# Side-chain swaps in a nanobody against a TIGR03067 domain protein

The starting design is a nanobody (VHH) of 117 residues, modelled against a bacterial TIGR03067 domain-containing protein.

Target sequence: MMRGLIGGSLLPVLLAACSTTREVFPPLAGHWLPQSAVLGGQDFPVSNFDGAALNLTTESYEFAGDWGTYVLLDWDGSGGMDIHGVHGPNAGRTIPAIYELDWDQLVICYQLGAGDRPEGFESPAGSQVLLVRYSRGL

Starting nanobody: QVQLQESGGGLVQAGGSLRLSCAASGSISSFFFLGWYRQAPGKQRELVAVILIDVINYADSVKGRFTISRDNAKNTVYLQMDSLRPEDTAVYYCNAASGFGGTDGYWGQGTQVTVSS

Structure prediction before any mutation:
């Protein structure tokens, strides 16, 4: 069997098929129900969200009529996230965050103030950091 | 930039009331985070009350005694403090944030609240 014919035409197709294994990563897109929250080291009861869910697509967010886009980035061994508001209270703003996804559990740590992106999944006392744990809904 | 100035602090007996004001030099209607923090000597600053968008939350230690509110027409945030206790003694700070990371947070200079027993 000639090396050039097999390696040139069929190998790119096989490599493309191998790249489909990347689709087994859990998707961030989904309907996310708040389970717990902490703001500035204080309990933030999930009833404060009034039953709203965080709706993520591959590139957009929506929460209680506040909507915009988000960008994922690699941040110091964790998933980084920039949340850019388009409509609602966050319009024209960027919220630095970190996130961690484990199948049907999502944790997002938001810097709501002027400080730097959170460095860990905690809401320090006296901060403006909001830590929210979500479960995937229907 | 927005500047914040707290007022209304002072000396009060336990069980008394005070109302703190935080006057902003510009519009607060676009701020999604408006908070009161306090710091007692030798203690870490703690969040006392917050308006996050239109959601209000309190530290457990002040629930039922303190009330945060805003008046957008006056560009002012208030903290009504009732049934004051000696442990409420602290410098109280107003904070406002508009969500641009790193540049859009503002703190006041603080107002002293002293609750005598």
């Amino acid at each position: 069997m000639m090396r050039g014919l097999i390696g040139g035409s069929l190998l790119p197709v096989l490599l493309a098929a191998c790249s489909t294994t990347r689709e087994v990563f859990p998707p961030l897109a989904g309907h996310w129900l708040p389970q717990s929250a902490v703001l500035g080291g204080q309990d933030f009861p999930v009833s404060n969200f009034d039953g709203a869910a965080l709706n993520l697509t591959t590139e957009s967010y929506e929460f209680a009529g506040d909507w915009g886009t988000y960008v994922l980035l690699d941040w110091d061994g964790s998933g980084g996230m920039d949340i850019h508001g388009v409509h609602g209270p966050n319009a024209g703003r960027t919220i630095p965050a970190i996130y961690e996804l484990d199948w049907d559990q999502l944790v997002i740590c938001y810097q709501l103030g002027a400080g730097d992106r959170p460095e860990g999944f905690e809401s320090p006392a006296g901060s403006q950091v909001l830590l929210v744990r979500y479960s995937r809904g229907l | 930039q927005v500047q914040l100035q707290e007022s209304g602090g002072g000396l009060v007996q336990a069980g008394g009331s005070l109302r703190l004001s935080c006057a902003a030099s510009g519009s607060i209607s676009s701020f999604f985070f408006l908070g009161w923090y306090r710091q007692a000597p030798g203690k870490q600053r703690e969040l006392v009350a917050v308006i996050l968008i239109d959601v209000i939350n309190y530290a457990d230690s002040v629930k039922g005694r303190f009330t945060i509110s805003r008046d957008n027409a006056k560009n002012t945030v208030y903290l009504q403090m009732d049934s004051l206790r000696p442990e409420d003694t602290a410098v109280y700070y107003c904070n406002a944030a508009s969500g641009f990371g790193g540049t859009d947070g503002y703190w006041g200079q603080g107002t002293q609240v002293t609750v005598s027993s």

Residues are numbered sequentially along each chain, not by an antibody scheme. Every structure and binding outcome here is computed, not measured.

The nanobody engages the target with its three CDR loops and part of its framework. Binder Phe33, Leu47, Val50 and Leu52 together cover a hydrophobic patch formed by target Leu39, Phe44 and Leu112. On one flank, CDR2 runs along the target from Gln42 to Asn48. On another, framework Tyr37 and Arg45 hydrogen-bond to the backbone of target Ser127 and Gly126, while CDR3 reaches target Gly92 and Gln128.

Each variant carries one swap and is compared with the parent, the best design up to that point.

## V55G

Binder Val55, in CDR2, rests against target Phe44 and Asn48. V55G removes its side chain. The predicted affinity trails that of the parent by a wide margin.

Glycine only grazes those residues. Binder Asn57 loses its hydrogen bond to target Asn48, and binder Ile53 trades target Pro89 for Phe63. New contacts from binder Phe32 and Leu52 do not compensate. Valine probably both covers the Phe44 ring and steadies CDR2.

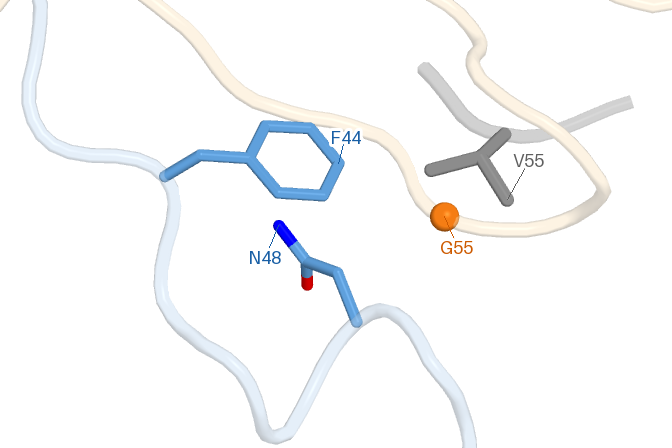
V55G near target Phe44 and Asn48, with the old side chain in gray, the new one in orange and target residues in blue. Dashes in these pictures mark polar contacts in a single prediction; the text counts only contacts that most of the models share.

## I56T

Binder Ile56, next along CDR2, only brushes target Asn48. I56T keeps a branched side chain but makes it smaller and polar. If this swap were made, binding would probably be compromised.

Threonine touches Asn48 just as lightly. Elsewhere, binder Leu47 gains contact with target Gln42, and binder Phe33 loses target Leu112. The cost seems indirect, perhaps because a nonpolar residue here supports the nanobody's own structure.

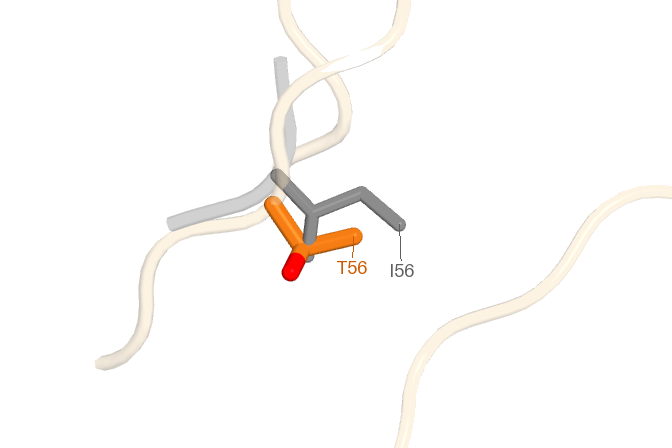
I56T, with no target residue close enough to be drawn.

## G101S

Binder Gly101, in CDR3, makes glancing contact with target Thr94. G101S adds a small hydroxyl-bearing side chain. Applied to this binder, the swap is predicted to be roughly neutral, and the parent is kept.

Serine also just skims Thr94. There appears to be room for it, but no partner for its hydroxyl.

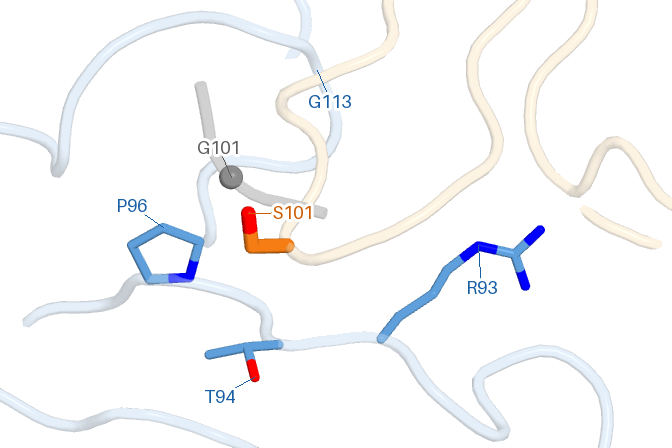
G101S near target Arg93, Thr94, Pro96 and Gly113.

## F100G

Binder Phe100 lays its ring against target Gly92. F100G removes that ring from CDR3. Our model suggests that the swap enhances recognition of the target, and this variant becomes the parent.

Gly100 makes no lasting contact with the target, so the contacts do not explain the gain. Possibly the bulky ring is awkward to accommodate, or glycine lets the loop adopt a more comfortable backbone shape.

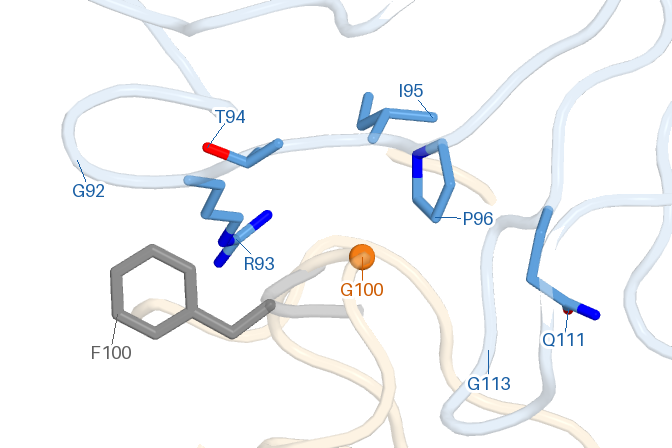
F100G beside target residues including Gly92, Arg93, Thr94 and Pro96.

## F31D

Binder Phe31, in CDR1, has no consistent contact with the target. F31D replaces its aromatic ring with a short, negatively charged side chain. The computed affinity falls far below that of the parent.

The variant cannot be placed reliably on the target, so its contacts cannot be read. Phe31 may help shape CDR1 and position its neighbors, Phe32 and Phe33. A residue can matter without touching the target.

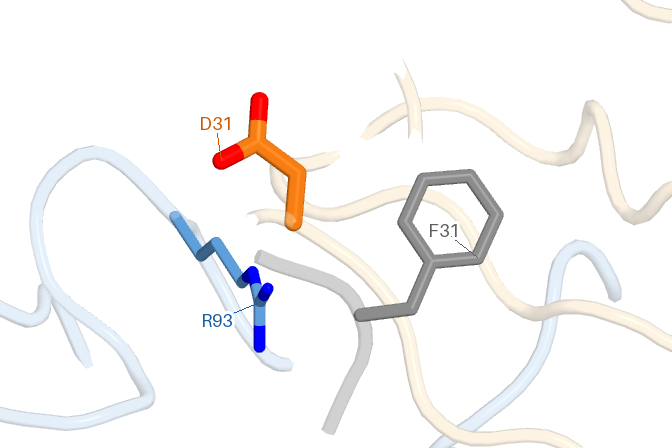
F31D laid onto the parent's pose, near target Arg93.

## A97I

Binder Ala97, in CDR3, lies at the edge of contact with target Leu112. A97I introduces a larger hydrophobic group. With this swap, binding would probably be little changed, so alanine stays.

Isoleucine does settle against target Leu112 and Gln128. Binder Phe33 already touches both, which may leave little to gain from covering them further.

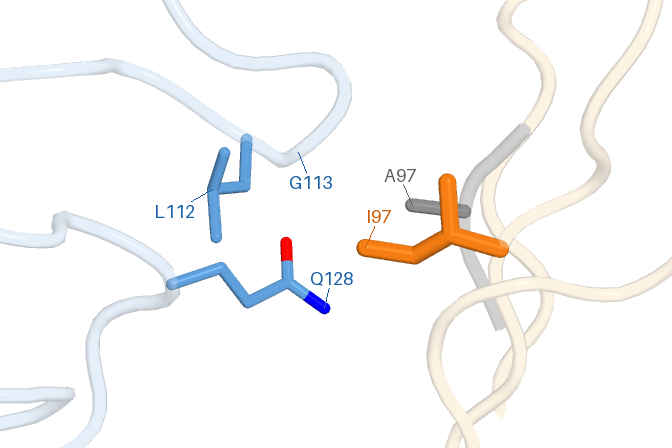
A97I near target Leu112, Gly113 and Gln128.

## I56V

Binder Ile56 has only its faint contact with target Asn48. I56V shortens it by one carbon. The swap is predicted to be about neutral for binding and is not carried forward.

Valine makes no persistent target contact. It closely resembles threonine in shape, so the earlier penalty more likely reflects polarity than size, although the two swaps are made on different parents.

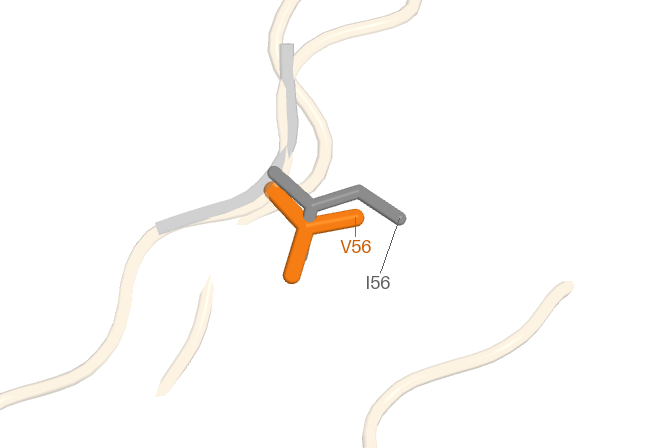
I56V, with no target residue near enough to be shown.

## S98A

Binder Ser98, in CDR3, hydrogen-bonds through its backbone to target Arg93. S98A removes the side-chain hydroxyl. Our model suggests that this has little effect on recognition, and the parent stands.

Ala98 keeps the bond, as expected for a main-chain interaction, so the hydroxyl appears dispensable. A new backbone hydrogen bond between binder Gly102 and target Ala114 brings no clear advantage.

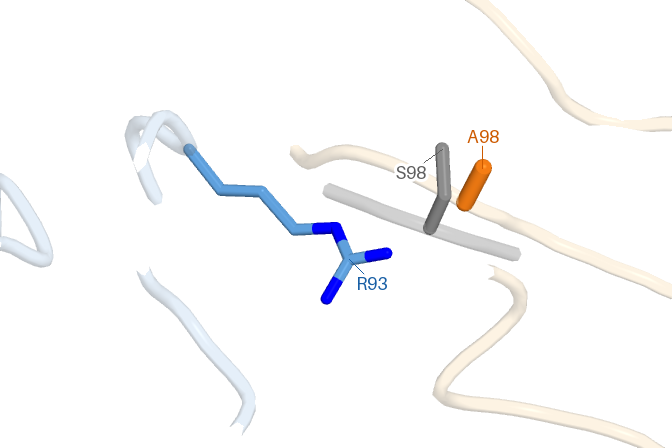
S98A near target Arg93.

## F33Y

Binder Phe33, in CDR1, sits among target Leu39, Leu112 and Gln128. F33Y adds a hydroxyl to the tip of its ring. The predicted affinity exceeds that of the parent, and Tyr33 is carried forward with Gly100.

Tyrosine touches the same residues, and no new hydrogen bond appears, so the contacts leave the gain unexplained. Plausibly the ring still suits the leucines while the hydroxyl suits the polar border near Gln128.

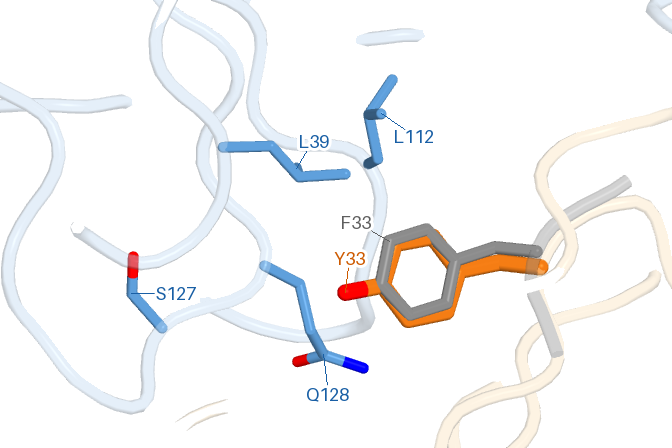
F33Y among target Leu39, Leu112, Ser127 and Gln128.

## N57S

Binder Asn57, in CDR2, lies against target Phe44 and hydrogen-bonds to target Asn48 and the backbone of Asp43. N57S substitutes a shorter polar side chain. If it were made, binding would probably be severely compromised.

Serine keeps the Phe44 contact and the Asn48 bond but loses the bond to Asp43. The backbone of binder Leu47 also releases target Gln42, and binder Phe32 leaves target Arg93. Asparagine's amide apparently bridges sites that a lone hydroxyl cannot span.

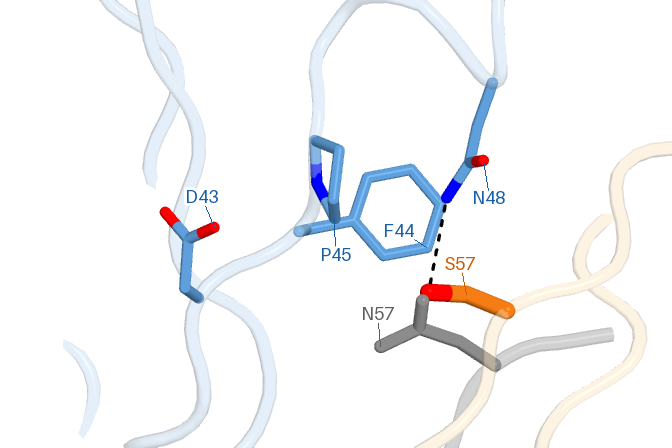
N57S near target Asp43, Phe44, Pro45 and Asn48.

## A97I

In the current parent, binder Ala97 lightly touches target Leu112 and Gly113. A97I now places isoleucine in a binder carrying Tyr33. The swap is predicted to be essentially neutral and is again left out.

Ile97 meets target Gln128, but binder Leu52 loses target Leu112, and binder Ser98 loses its backbone bond to target Arg93. On either parent, extra bulk here seems to change the contacts without improving the overall fit.

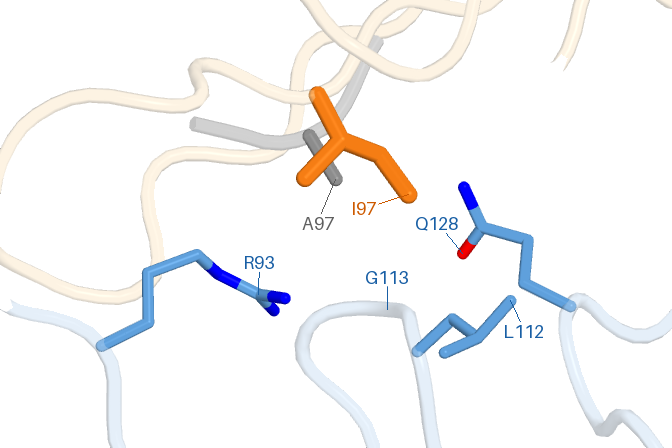
A97I near target Arg93, Leu112, Gly113 and Gln128.

## F32W

Binder Phe32, in CDR1, leans on target Arg93 and Leu112. F32W enlarges its aromatic ring system. Our model suggests that recognition is much the same, so phenylalanine is retained.

Tryptophan has the same partners. Either flat ring can lie against arginine and leucine, and the extra area evidently finds little more to cover.

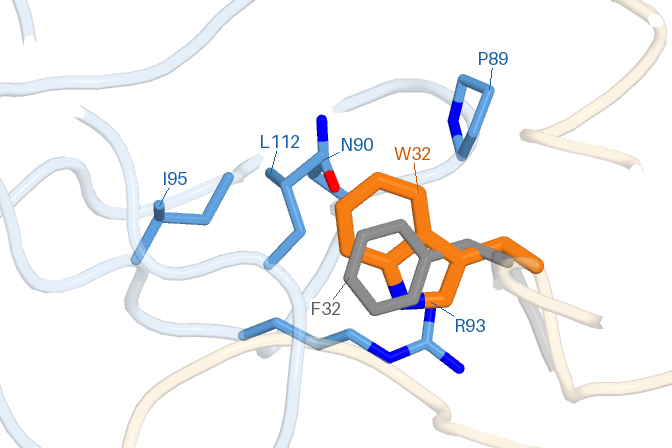
F32W near target Pro89, Asn90, Arg93, Ile95 and Leu112.

## V50R

Binder Val50, at the start of CDR2, nestles against target Leu39. V50R puts a long, positively charged side chain in its place. The expected affinity is far lower than the parent's.

The prediction yields no trustworthy arrangement of the complex. In the parent's pose, arginine would face the hydrophobic patch, where it would probably crowd its neighbors and bury a charge without a partner.

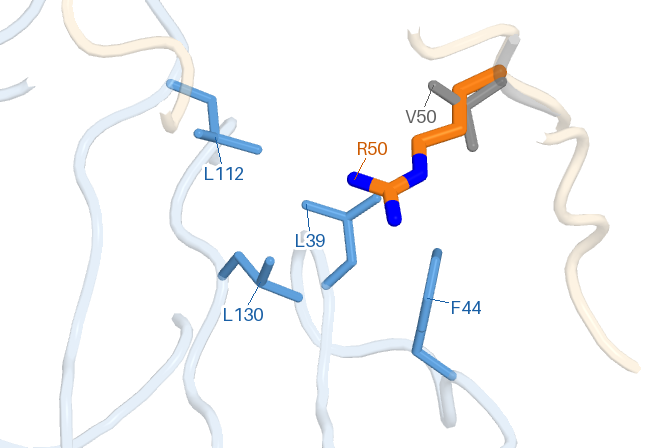
V50R laid onto the parent's pose, near target Leu39, Phe44, Leu112 and Leu130.

## N57G

Binder Asn57 links target Asp43, Phe44 and Asn48. N57G removes its side chain entirely. Binding would probably suffer greatly from this swap.

Glycine retains only a trace of contact with Phe44 and Asn48, and the nanobody shifts on the target. Binder Phe32 picks up target Pro89 and Asn90, and binder Val50 reaches target Phe44. As with serine, the bond from binder Leu47 to target Gln42 disappears. Both variants suggest that asparagine holds this flank in register.

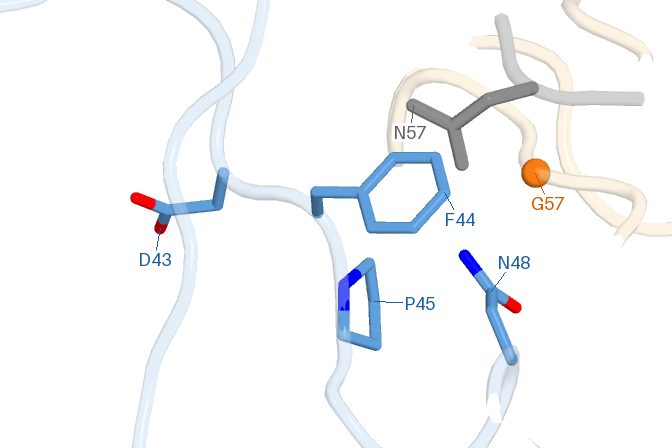
N57G near target Asp43, Phe44, Pro45 and Asn48.

## N95G

Binder Asn95, at the base of CDR3, hydrogen-bonds to target Gln128. N95G takes away its amide side chain. The swap is predicted to be strongly detrimental to binding.

Glycine hardly reaches Gln128, and the bond is lost with no other contact changes. The glutamine probably needs a polar partner here, though glycine may also loosen the binder's strand.

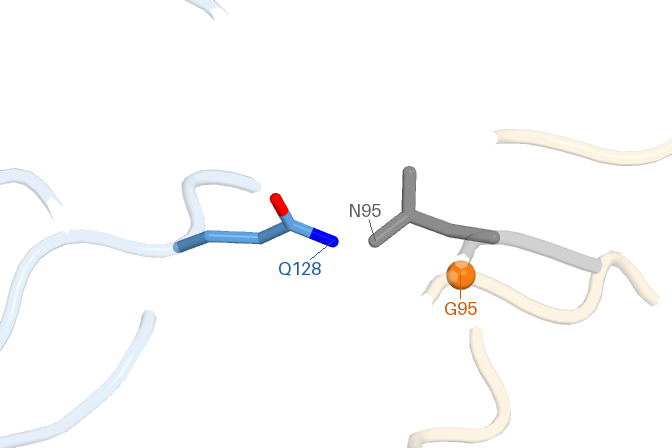
N95G near target Gln128.

## G105D

Binder Gly105, late in CDR3, just grazes target Ala114. G105D adds a short acidic side chain. Our model suggests that it enhances recognition of the target, and the swap is kept.

Asp105 fits against target Gly113 and Ala114 and hydrogen-bonds to Gln128 and the Ala114 backbone. Binder Phe32 also gains contact with target Asn90. A carboxylate is a good acceptor for amide NH groups, so it probably helps by tying these neighboring target loops to CDR3.

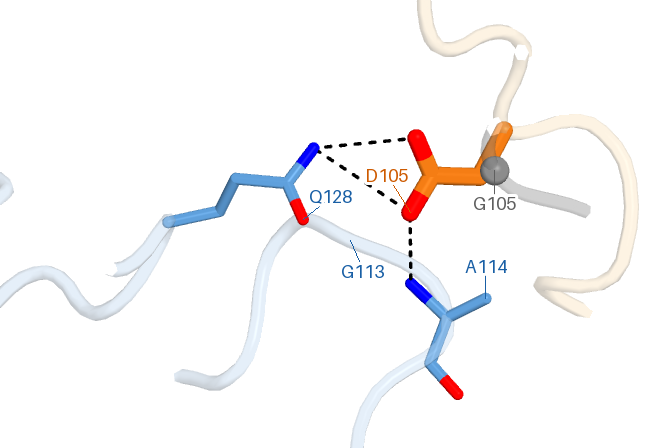
G105D near target Gly113, Ala114 and Gln128.

## The resulting design

The best design overall combines F100G, F33Y and G105D. It is predicted to bind far better than the starting nanobody, and its interface is modelled with confidence.

Final nanobody: QVQLQESGGGLVQAGGSLRLSCAASGSISSFFYLGWYRQAPGKQRELVAVILIDVINYADSVKGRFTISRDNAKNTVYLQMDSLRPEDTAVYYCNAASGGGGTDDYWGQGTQVTVSS

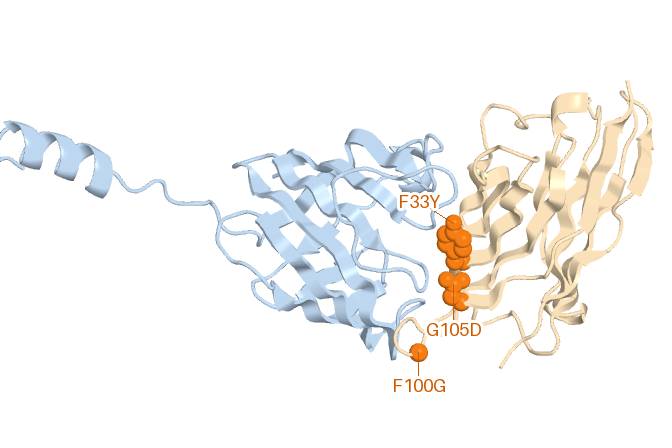
The whole final complex, with the target in pale blue, the binder in pale orange and side chains that differ from the start as orange spheres.

## What this target wants

The predictions favor nonpolar cover over target Leu39, Phe44 and Leu112. Binder Val50 and Val55 supply compact side chains, supported by Leu47 and Leu52. Tyrosine is preferred to phenylalanine at binder position 33, while either phenylalanine or tryptophan serves at 32.

Around this patch, they favor polar groups with the right reach: binder Asn57 for target Asp43 and Asn48, binder Asn95 for target Gln128, and binder Asp105 for Gln128 and the Ala114 backbone. Framework Tyr37 and Arg45 keep their bonds to the target backbone in the final design, though neither is tested by a swap.

The predictions argue against arginine at binder position 50, aspartate at 31, threonine at 56, and trimming the side chains at 55, 57 or 95. In CDR3, they prefer glycine to phenylalanine at 100 and show little response to the swaps at 97, 98 and 101. Added bulk alone earns little predicted affinity, whereas an intact hydrophobic center bordered by well-placed hydrogen bonds is favored.